# Changing a nanobody against a Leptospira nucleotidyltransferase domain protein

The starting design is a 119-residue nanobody set against a nucleotidyltransferase domain protein from Leptospira. Its three binding loops, CDR1, CDR2 and CDR3, rest on a patch of target helices and loops, and part of its framework touches the target too. Every structure here is computed rather than measured, so each effect on binding is a prediction.

Target sequence: MSVIVFPKRDPFGGMSREELMEKIRFSIRDKAIQAYLFGSIARNEEHAYSDVDLILILNTKVPFLNRPELFPELLALPVELNLFVYTPQEWEKVRNQSKYPGFWKSVFEDMIPLIKNLS

Starting nanobody: EVQLLESGGGLVQPGGSLRLSCAASGRFDILLSRAWFRQAPGKERELVSEIFVFGGTYYADSVKGRFTISRDNSKNTLYLQMNSLKPEDTAVYYCNAFGFYDDDLDDYWGQGTLVTVSS

Structure prediction before any mutation:
């Protein structure tokens, strides 16, 4: 007989991975043009303290620093959320950064689209 | 308006050291990354080193272990400490910032500073 002590915290807030992804999809429907999961959760390398790293693409005139407030349902999720919201035009500039080695190249290699009818 | 001003270039013998500085005027809403690029005569501009807002750093293989990128946020200044310099490091060095200024995401470039490594 063995006793395994599991950490109380998990990165999915008590949900399965699929339950969390569906809750995210529901929260962004009719608002986001595109969404991507990236980082350790997208790579299936998560641990108890991993953040949910999320990129949203939408048309907005809200200043960059205020955009997370457009998604109160996401901010209320019982997870550690890093939320990055870009316009399509800004996203193209971020994509151009991925031609260089480093953070953005890694993001573009690992990211997973969340909206089912994605191109 | 944002302006980047490099300094610290000059003539140095092989094995010597230089410290480049890049002061930024104006205030970014948020910086996503800061970087040093270089361009030798007849060659394409290449990324030397980069600091990302999330704490990661990148170094080109040709400079790993010899160059150190750092920043001083209180002075809005980026540094490149260059040790064990080689003739192959001869180039114009440009600093770069990628970020939001006045709600617009863009790259900003300095004018460059010449580093010459010669006996």
């Amino acid at each position: 007989m063995s006793v395994i002590v599991f950490p109380k915290r998990d990165p999915f807030g008590g949900m399965s991975r699929e339950e969390l992804m569906e809750k995210i999809r529901f929260s962004i429907r009719d608002k986001a043009i595109q969404a991507y999961l990236f980082g350790s959760i997208a790579r299936n390398e998560e641990h108890a303290y991993s953040d949910v790293d999320l990129i949203l693409i939408l048309n907005t005139k809200v200043p960059f620093l205020n955009r997370p407030e457009l998604f109160p349902e996401l901010l209320a999720l019982p997870v550690e959320l890093n939320l990055f919201v870009y316009t399509p035009q800004e996203w193209e500039k971020v994509r151009n950064q991925s031609k260089y080695p480093g953070f953005w190249k890694s993001v573009f290699e690992d990211m997973i689209p969340l909206i089912k009818n994605l191109s | 308006e944002v302006q980047l001003l490099e300094s610290g270039g000059g003539l140095v013998q092989p094995g010597g050291s230089l410290r480049l500085s890049c002061a930024a005027s104006g205030r970014f809403d948020i910086l996503l990354s800061r970087a040093w690029f270089r361009q030798a005569p007849g060659k394409e501009r290449e990324l030397v080193s980069e600091i990302f807002v999330f704490g990661g750093t990148y170094y080109a293989d040709s400079v790993k272990g010899r160059f150190t990128i750092s920043r001083d946020n209180s002075k809005n200044t980026l540094y490149l400490q260059m040790n064990s310099l080689k003739p192959e490091d001869t180039a114009v060095y440009y600093c770069n910032a990628f970020g939001f200024y006045d709600d617009d995401l863009d790259d900003y470039w300095g004018q460059g500073t010449l580093v010459t490594v010669s006996s």

Residues are numbered sequentially along each chain, not by an antibody scheme. Each round changes the baseline, meaning the best design so far, and is compared with it.

1. What does D107H do? The binder's Asp107, in CDR3, hydrogen-bonds to the target's Gln97. The change is expected to hurt badly. Histidine keeps that bond and also presses against the glutamine, which gains a bond from the binder's Glu50, so the contacts don't explain the loss. Aspartate stays.

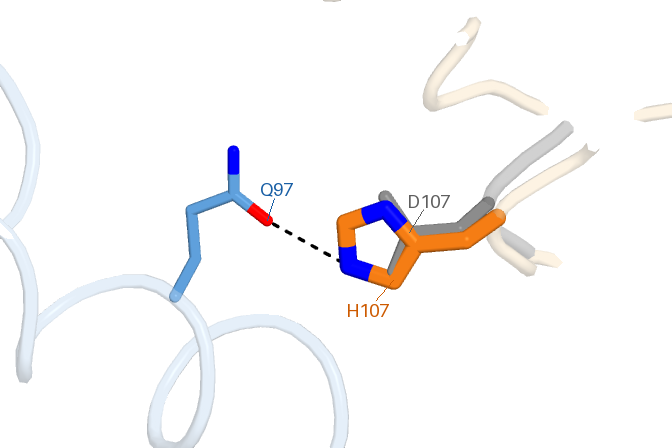
D107H beside the target's Gln97, with the old side chain in gray, the new one in orange and the target in blue. In every panel, a dashed line is a polar contact in that particular model; the text counts only contacts that most of the models share.

2. How does F54V + F100H + L105A fare? The binder's Phe54, in CDR2, lies against the target's Phe103. In CDR3, Phe100 meets the target's Phe64, Tyr86 and Glu90, while Leu105 touches Glu90 and bonds through its backbone to Lys93. This is a far poorer predicted binder, with no reliable placement on the target. All three changes remove greasy surface, a plausible cause, but their shares can't be separated.

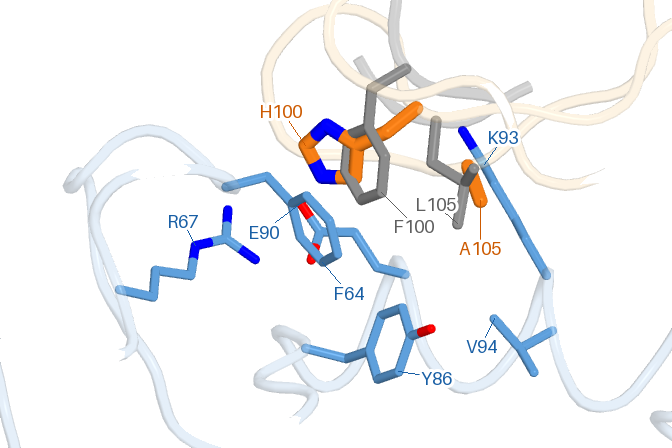
F100H + L105A, overlaid on the earlier pose, near the target's Phe64, Tyr86, Glu90 and Lys93.

3. What about Y58G? Tyr58, in the binder's CDR2, rests on the target's Pro101. The variant is expected to be a much weaker binder. Glycine makes no lasting contact. Aromatic rings stack well against proline, and losing that fit probably matters, though glycine may also loosen the binder's backbone.

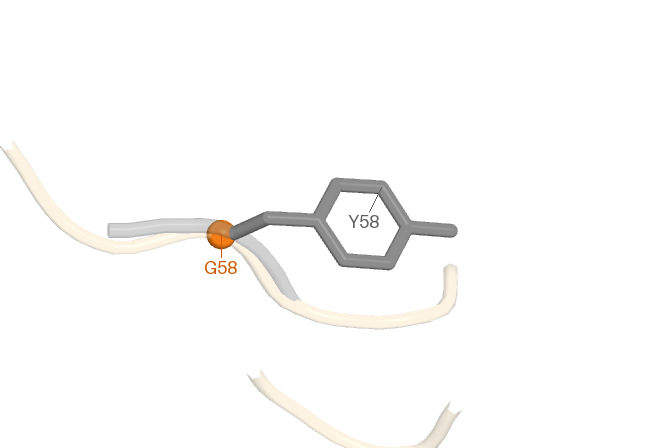
Y58G, with the old binder overlaid on the new pose and no target residue near enough to draw.

4. What happens with F100M? The binder's Phe100 sits among the target's Phe64, Tyr86 and Glu90. The change is expected to hurt a great deal. Methionine still reaches Phe64 and Glu90 but misses Tyr86. Being hydrophobic is apparently not enough here, and a flat, rigid ring likely fits between the target's aromatics better than a flexible chain.

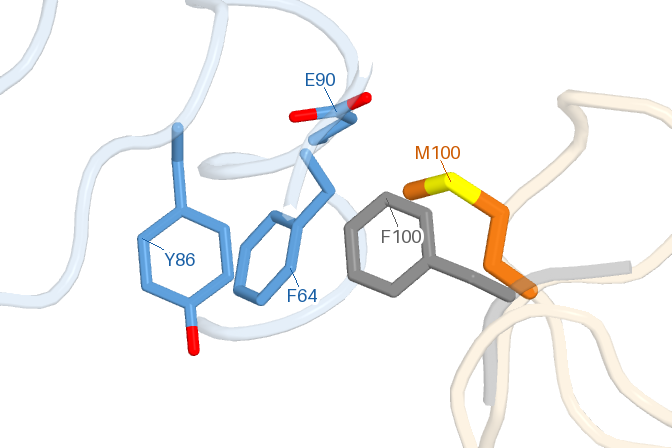
F100M with the target's Phe64, Tyr86 and Glu90.

5. Where does F98T lead? Phe98, in the binder's CDR3, lies along a target helix at Lys93, Val94 and Gln97. The result is a much poorer predicted binder whose position on the target is uncertain. Threonine is probably too short and polar to cover the valine and the carbon stretches of its neighbors.

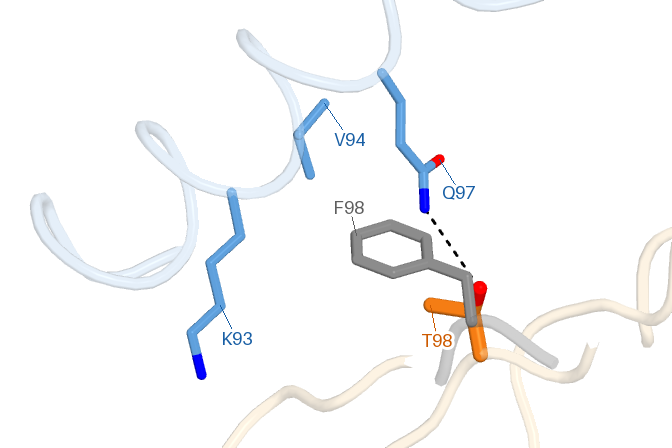
F98T with the target's Lys93, Val94 and Gln97.

6. And F98D + D104W + L105V? All three positions face that same helix: the binder's Phe98 lies along it, Asp104 forms a salt bridge with the target's Lys93, and Leu105 touches its Glu90. The combination is expected to hurt severely, and no dependable pose emerges. Given round 5, losing the Phe98 ring could be enough, though the other changes may contribute.

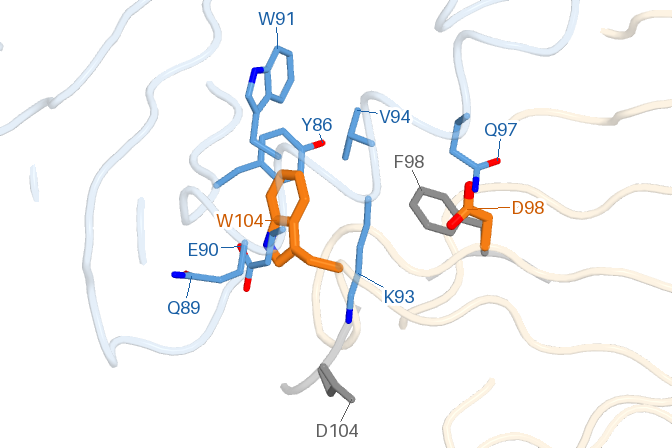
F98D + D104W, overlaid on the earlier pose, near the target's Glu90, Lys93, Val94 and Gln97.

7. What comes of E50V? The binder's Glu50, in CDR2, only grazes the target's Pro101. With valine, the design is expected to be a far weaker binder and has no clear placement. So light a contact doesn't account for this. The glutamate may support the surrounding loops or supply a polar group that valine lacks.

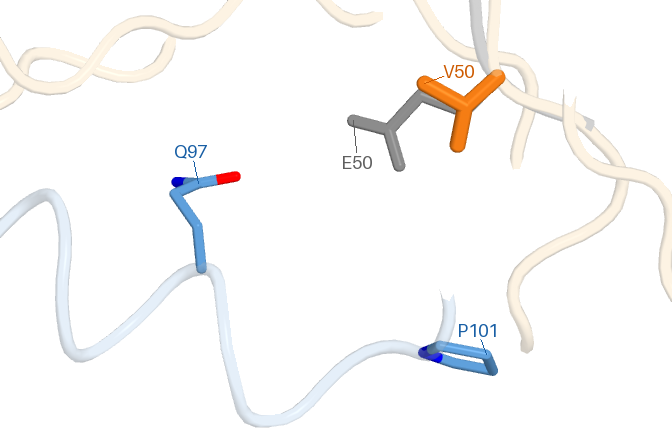
E50V, overlaid on the earlier pose, near the target's Gln97 and Pro101.

8. How does D103E compare? Asp103, in the binder's CDR3, nestles against the target's Pro63. The change is expected to hurt. Glutamate carries the same charge but holds no consistent contact, which suggests that the shorter side chain suits this spot beside the target's loop.

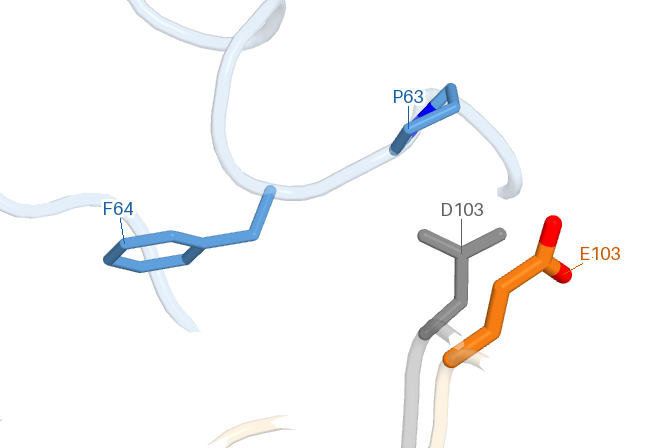
D103E with the target's Pro63 and Phe64.

9. What is the effect of I30S + F98Q + F100L? The binder's Ile30, in CDR1, touches the target's Phe64 and Leu65. Its Phe98 covers the helix around the target's Val94, and its Phe100 meets Phe64, Tyr86 and Glu90. This variant is a far poorer predicted binder, without a trustworthy pose. Both rings have already proved sensitive alone, so little can be inferred about Ile30.

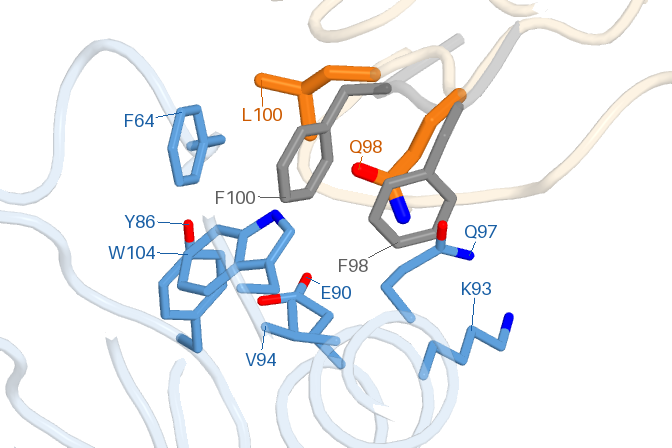
F98Q + F100L, overlaid on the earlier pose, near the target's Phe64, Tyr86, Val94 and Gln97.

10. What does F54T + G99A + F100Y bring? The binder's Phe54 leans on the target's Phe103, Gly99 in CDR3 has no regular partner, and Phe100 touches the target's Phe64, Tyr86 and Glu90. Together the changes are expected to hurt. Thr54 and Ala99 make no stable contact, while the new tyrosine hydrogen-bonds to Glu90 but loses Tyr86. That loss echoes round 4, although no single change can be blamed.

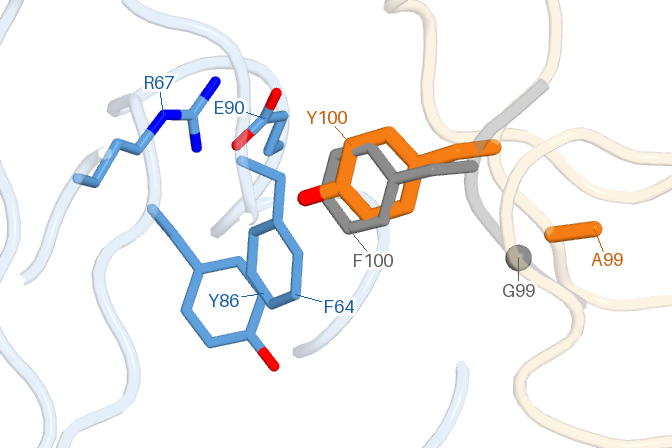
G99A + F100Y with the target's Phe64, Arg67, Tyr86 and Glu90.

11. How does F52W + L105F + D107S turn out? The binder's Phe52, in CDR2, contacts the target's Gly102 and Phe103. Its Leu105 meets Glu90 and Lys93, and its Asp107 bonds to Gln97. The variant is expected to be a weaker binder. The larger rings find new partners, Trp52 reaching the target's Trp104 and Phe105 its Tyr86 and Val94. But Ser107 hardly reaches Gln97, and the salt bridge to Lys93 passes from the binder's Asp104 to Asp106. The lost Gln97 bond may outweigh the extra packing, or the rings may fit awkwardly.

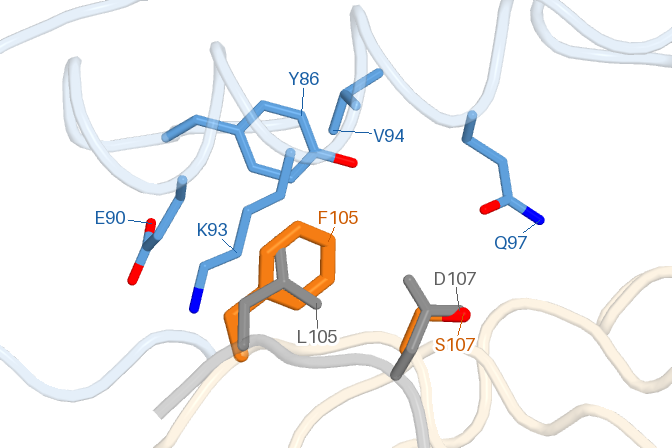
L105F + D107S with the target's Tyr86, Glu90, Lys93, Val94 and Gln97.

12. What about F52H? The binder's Phe52 sits against the target's Gly102 and Phe103. This change is expected to help, and it becomes the baseline. Histidine keeps the Phe103 contact, and the gains appear in CDR1: the binder's Leu32 now meets the target's Tyr86 and Trp104, and Ser33 hydrogen-bonds to Trp104. A smaller, more polar ring may let the neighboring loop settle closer.

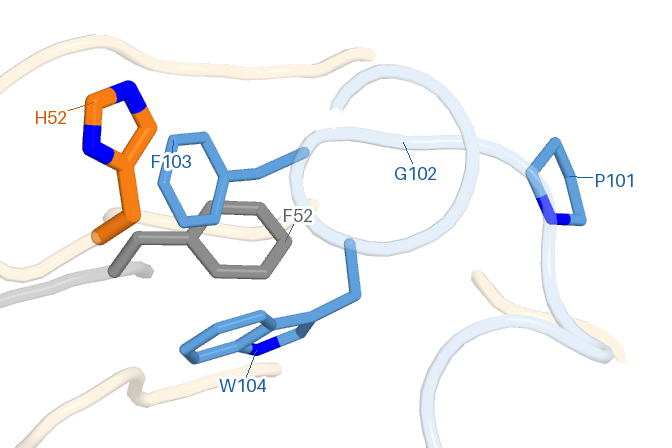
F52H with the target's Pro101, Gly102, Phe103 and Trp104.

13. What happens with S33D + Y58P + D106L? The binder's Ser33 bonds to the target's Trp104, Tyr58 covers Pro101 and Gly102, and Asp106 in CDR3 has no firm contact. The design is a much poorer predicted binder that can't be placed with confidence. Removing the Tyr58 ring is a likely contributor, as in round 3, and a charge beside Trp104 may add to the cost. The F52H baseline stands.

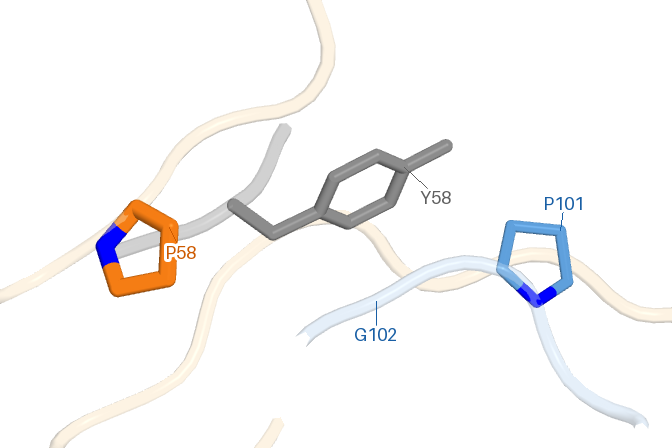
Y58P with the target's Pro101 and Gly102.

14. What does D29L do? Asp29, in the binder's CDR1, just brushes the target's Leu65. The change is expected to hurt. The new leucine finds no steady partner, and the binder's Leu32 and Ser33 lose the contacts gained in round 12. Aspartate may therefore matter mostly for the shape of its own loop.

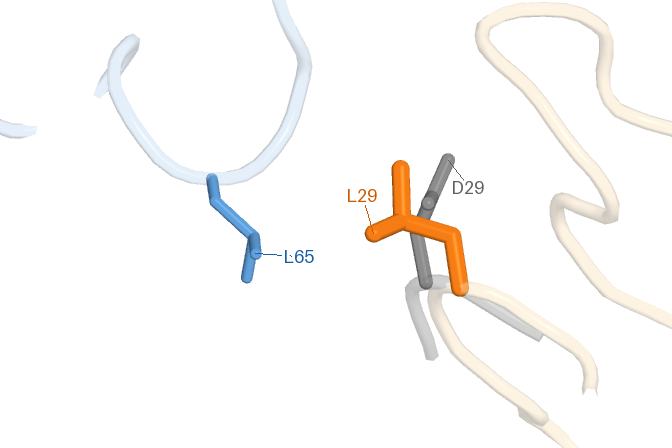
D29L near the target's Leu65.

15. How does Y58F fare? The binder's Tyr58 lies over the target's Pro101 and Gly102. Removing its hydroxyl is expected to make little difference, and the baseline keeps tyrosine. Phenylalanine covers the same residues, so the ring seems to do the work. The binder's Ser33 also loses its bond to the target's Trp104, suggesting that this bond alone is not decisive.

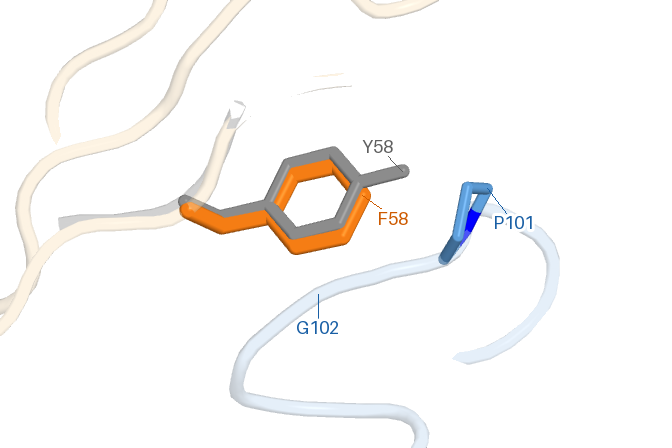
Y58F with the target's Pro101 and Gly102.

16. Where does D29L + L32I + V53A lead? The binder's Asp29 skims the target's Leu65, Leu32 fits among Phe64, Tyr86 and Trp104, and Val53 in CDR2 touches Phe84. The variant is a poorer predicted binder. Leu29 and Ala53 hold no contact, and Ile32 only grazes Tyr86 and Trp104. The binder's Ser33 and Phe98 also lose the target's Trp104, and Phe54 loses Asn82. Looser packing is a plausible cause, but D29L is unfavorable by itself, so the other changes can't be judged.

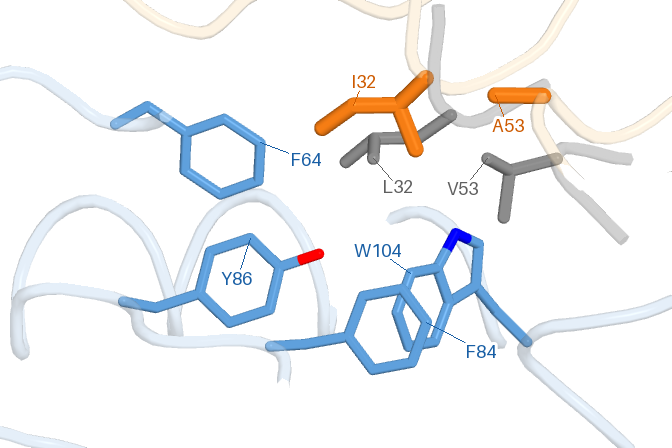
L32I + V53A with the target's Phe64, Phe84, Tyr86 and Trp104.

17. And L105W? The binder's Leu105 rests on the target's Glu90 and Lys93, with a backbone hydrogen bond to the lysine. Tryptophan is expected to hurt sharply and leaves the pose unresolved. Phenylalanine still found room here in round 11, so the larger double ring may exceed the space beside the helix.

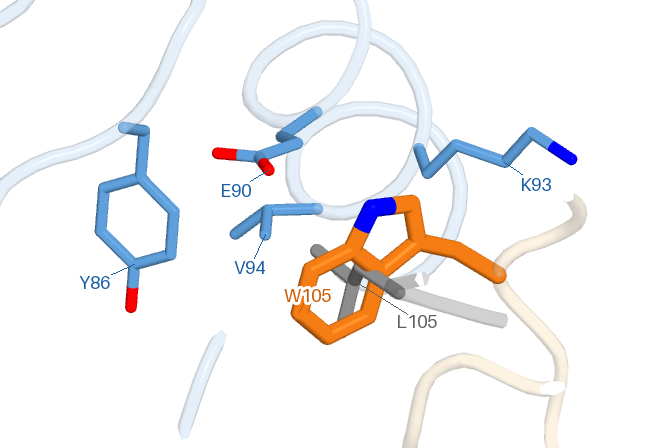
L105W with the target's Tyr86, Glu90, Lys93 and Val94.

18. What comes of S33T + F54T + D104E? The binder's Ser33 bonds to the target's Trp104, Phe54 now lies on Asn82 and Phe84, and Asp104 pairs with Lys93. The design is expected to be a stronger binder, and all three changes join the baseline. Thr33 keeps the bond and also packs against Trp104, Thr54 retains both partners, and Glu104 only brushes Lys93. Threonine's extra methyl at 33 may help, but no change is isolated. F54T also appeared in the unfavorable round 10, with different companions and surroundings.

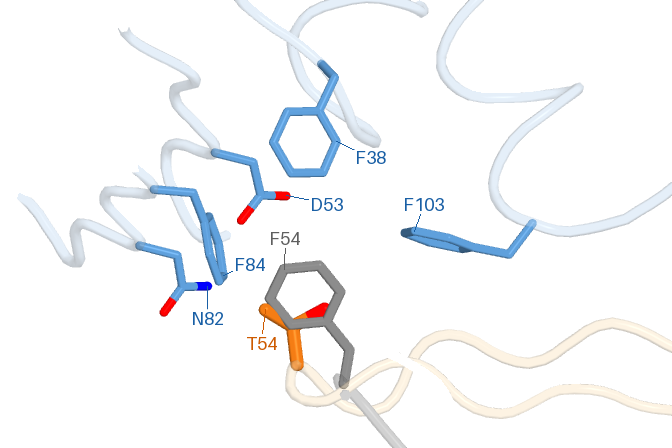
F54T with the target's Asn82, Phe84 and Phe103.

19. What is the effect of Y58R? The binder's Tyr58 covers the target's Pro101 and Gly102 and hydrogen-bonds to the proline's backbone. Arginine gives a poorer predicted binder. It touches the target's Gly102 and Phe103 and bonds to Ser106, but leaves Pro101, while the binder's Thr33 loses its bond to Trp104. The new contacts apparently don't replace a ring on the proline, so tyrosine stays.

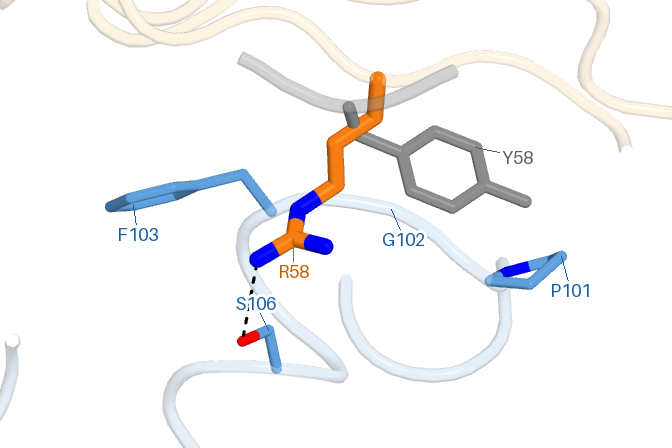
Y58R with the target's Pro101, Gly102, Phe103 and Ser106.

The best design overall comes from round 18 and carries S33T + F52H + F54T + D104E. It is a far better predicted binder than the start, with a confidently modeled interface.

Final nanobody: EVQLLESGGGLVQPGGSLRLSCAASGRFDILLTRAWFRQAPGKERELVSEIHVTGGTYYADSVKGRFTISRDNSKNTLYLQMNSLKPEDTAVYYCNAFGFYDDELDDYWGQGTLVTVSS

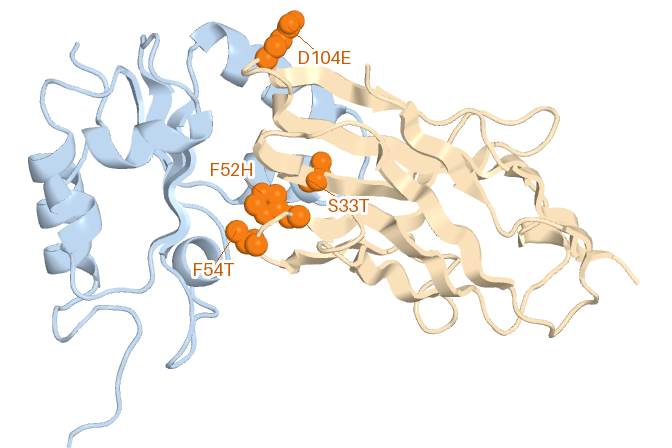
The final complex, with the target in pale blue, the binder in pale orange and the side chains that differ from the start as orange spheres.

So what does this target want? The predictions favor aromatic rings at three binder positions: Phe98 along the target's helix at Lys93, Val94 and Gln97, Phe100 between its Phe64 and Tyr86, and tyrosine or phenylalanine at 58 over its Pro101. Around the target's Phe84, Phe103 and Trp104, they favor more modest side chains. Histidine at binder position 52 has the clearest support, joined in the best design by Leu32, Thr33, Val53 and Thr54. The binder's Ile30 covers the target's Phe64 and Leu65, and framework residues Phe37 and Leu47 meet its Tyr100, though none of these three is tested alone.

The predictions also favor keeping the binder's acidic Asp29, Glu50, Asp103 and Asp107. In the best design, Glu50 bonds to the backbone of the target's Phe103, Asp103 to the backbone of its Phe64, and Asp107 to its Gln97. The salt bridge from binder position 104 appears dispensable, while position 105 suits a mid-sized leucine. The things to avoid are stripping the key rings, putting tryptophan at 105, and making an acidic residue greasy just because it seems to touch so little.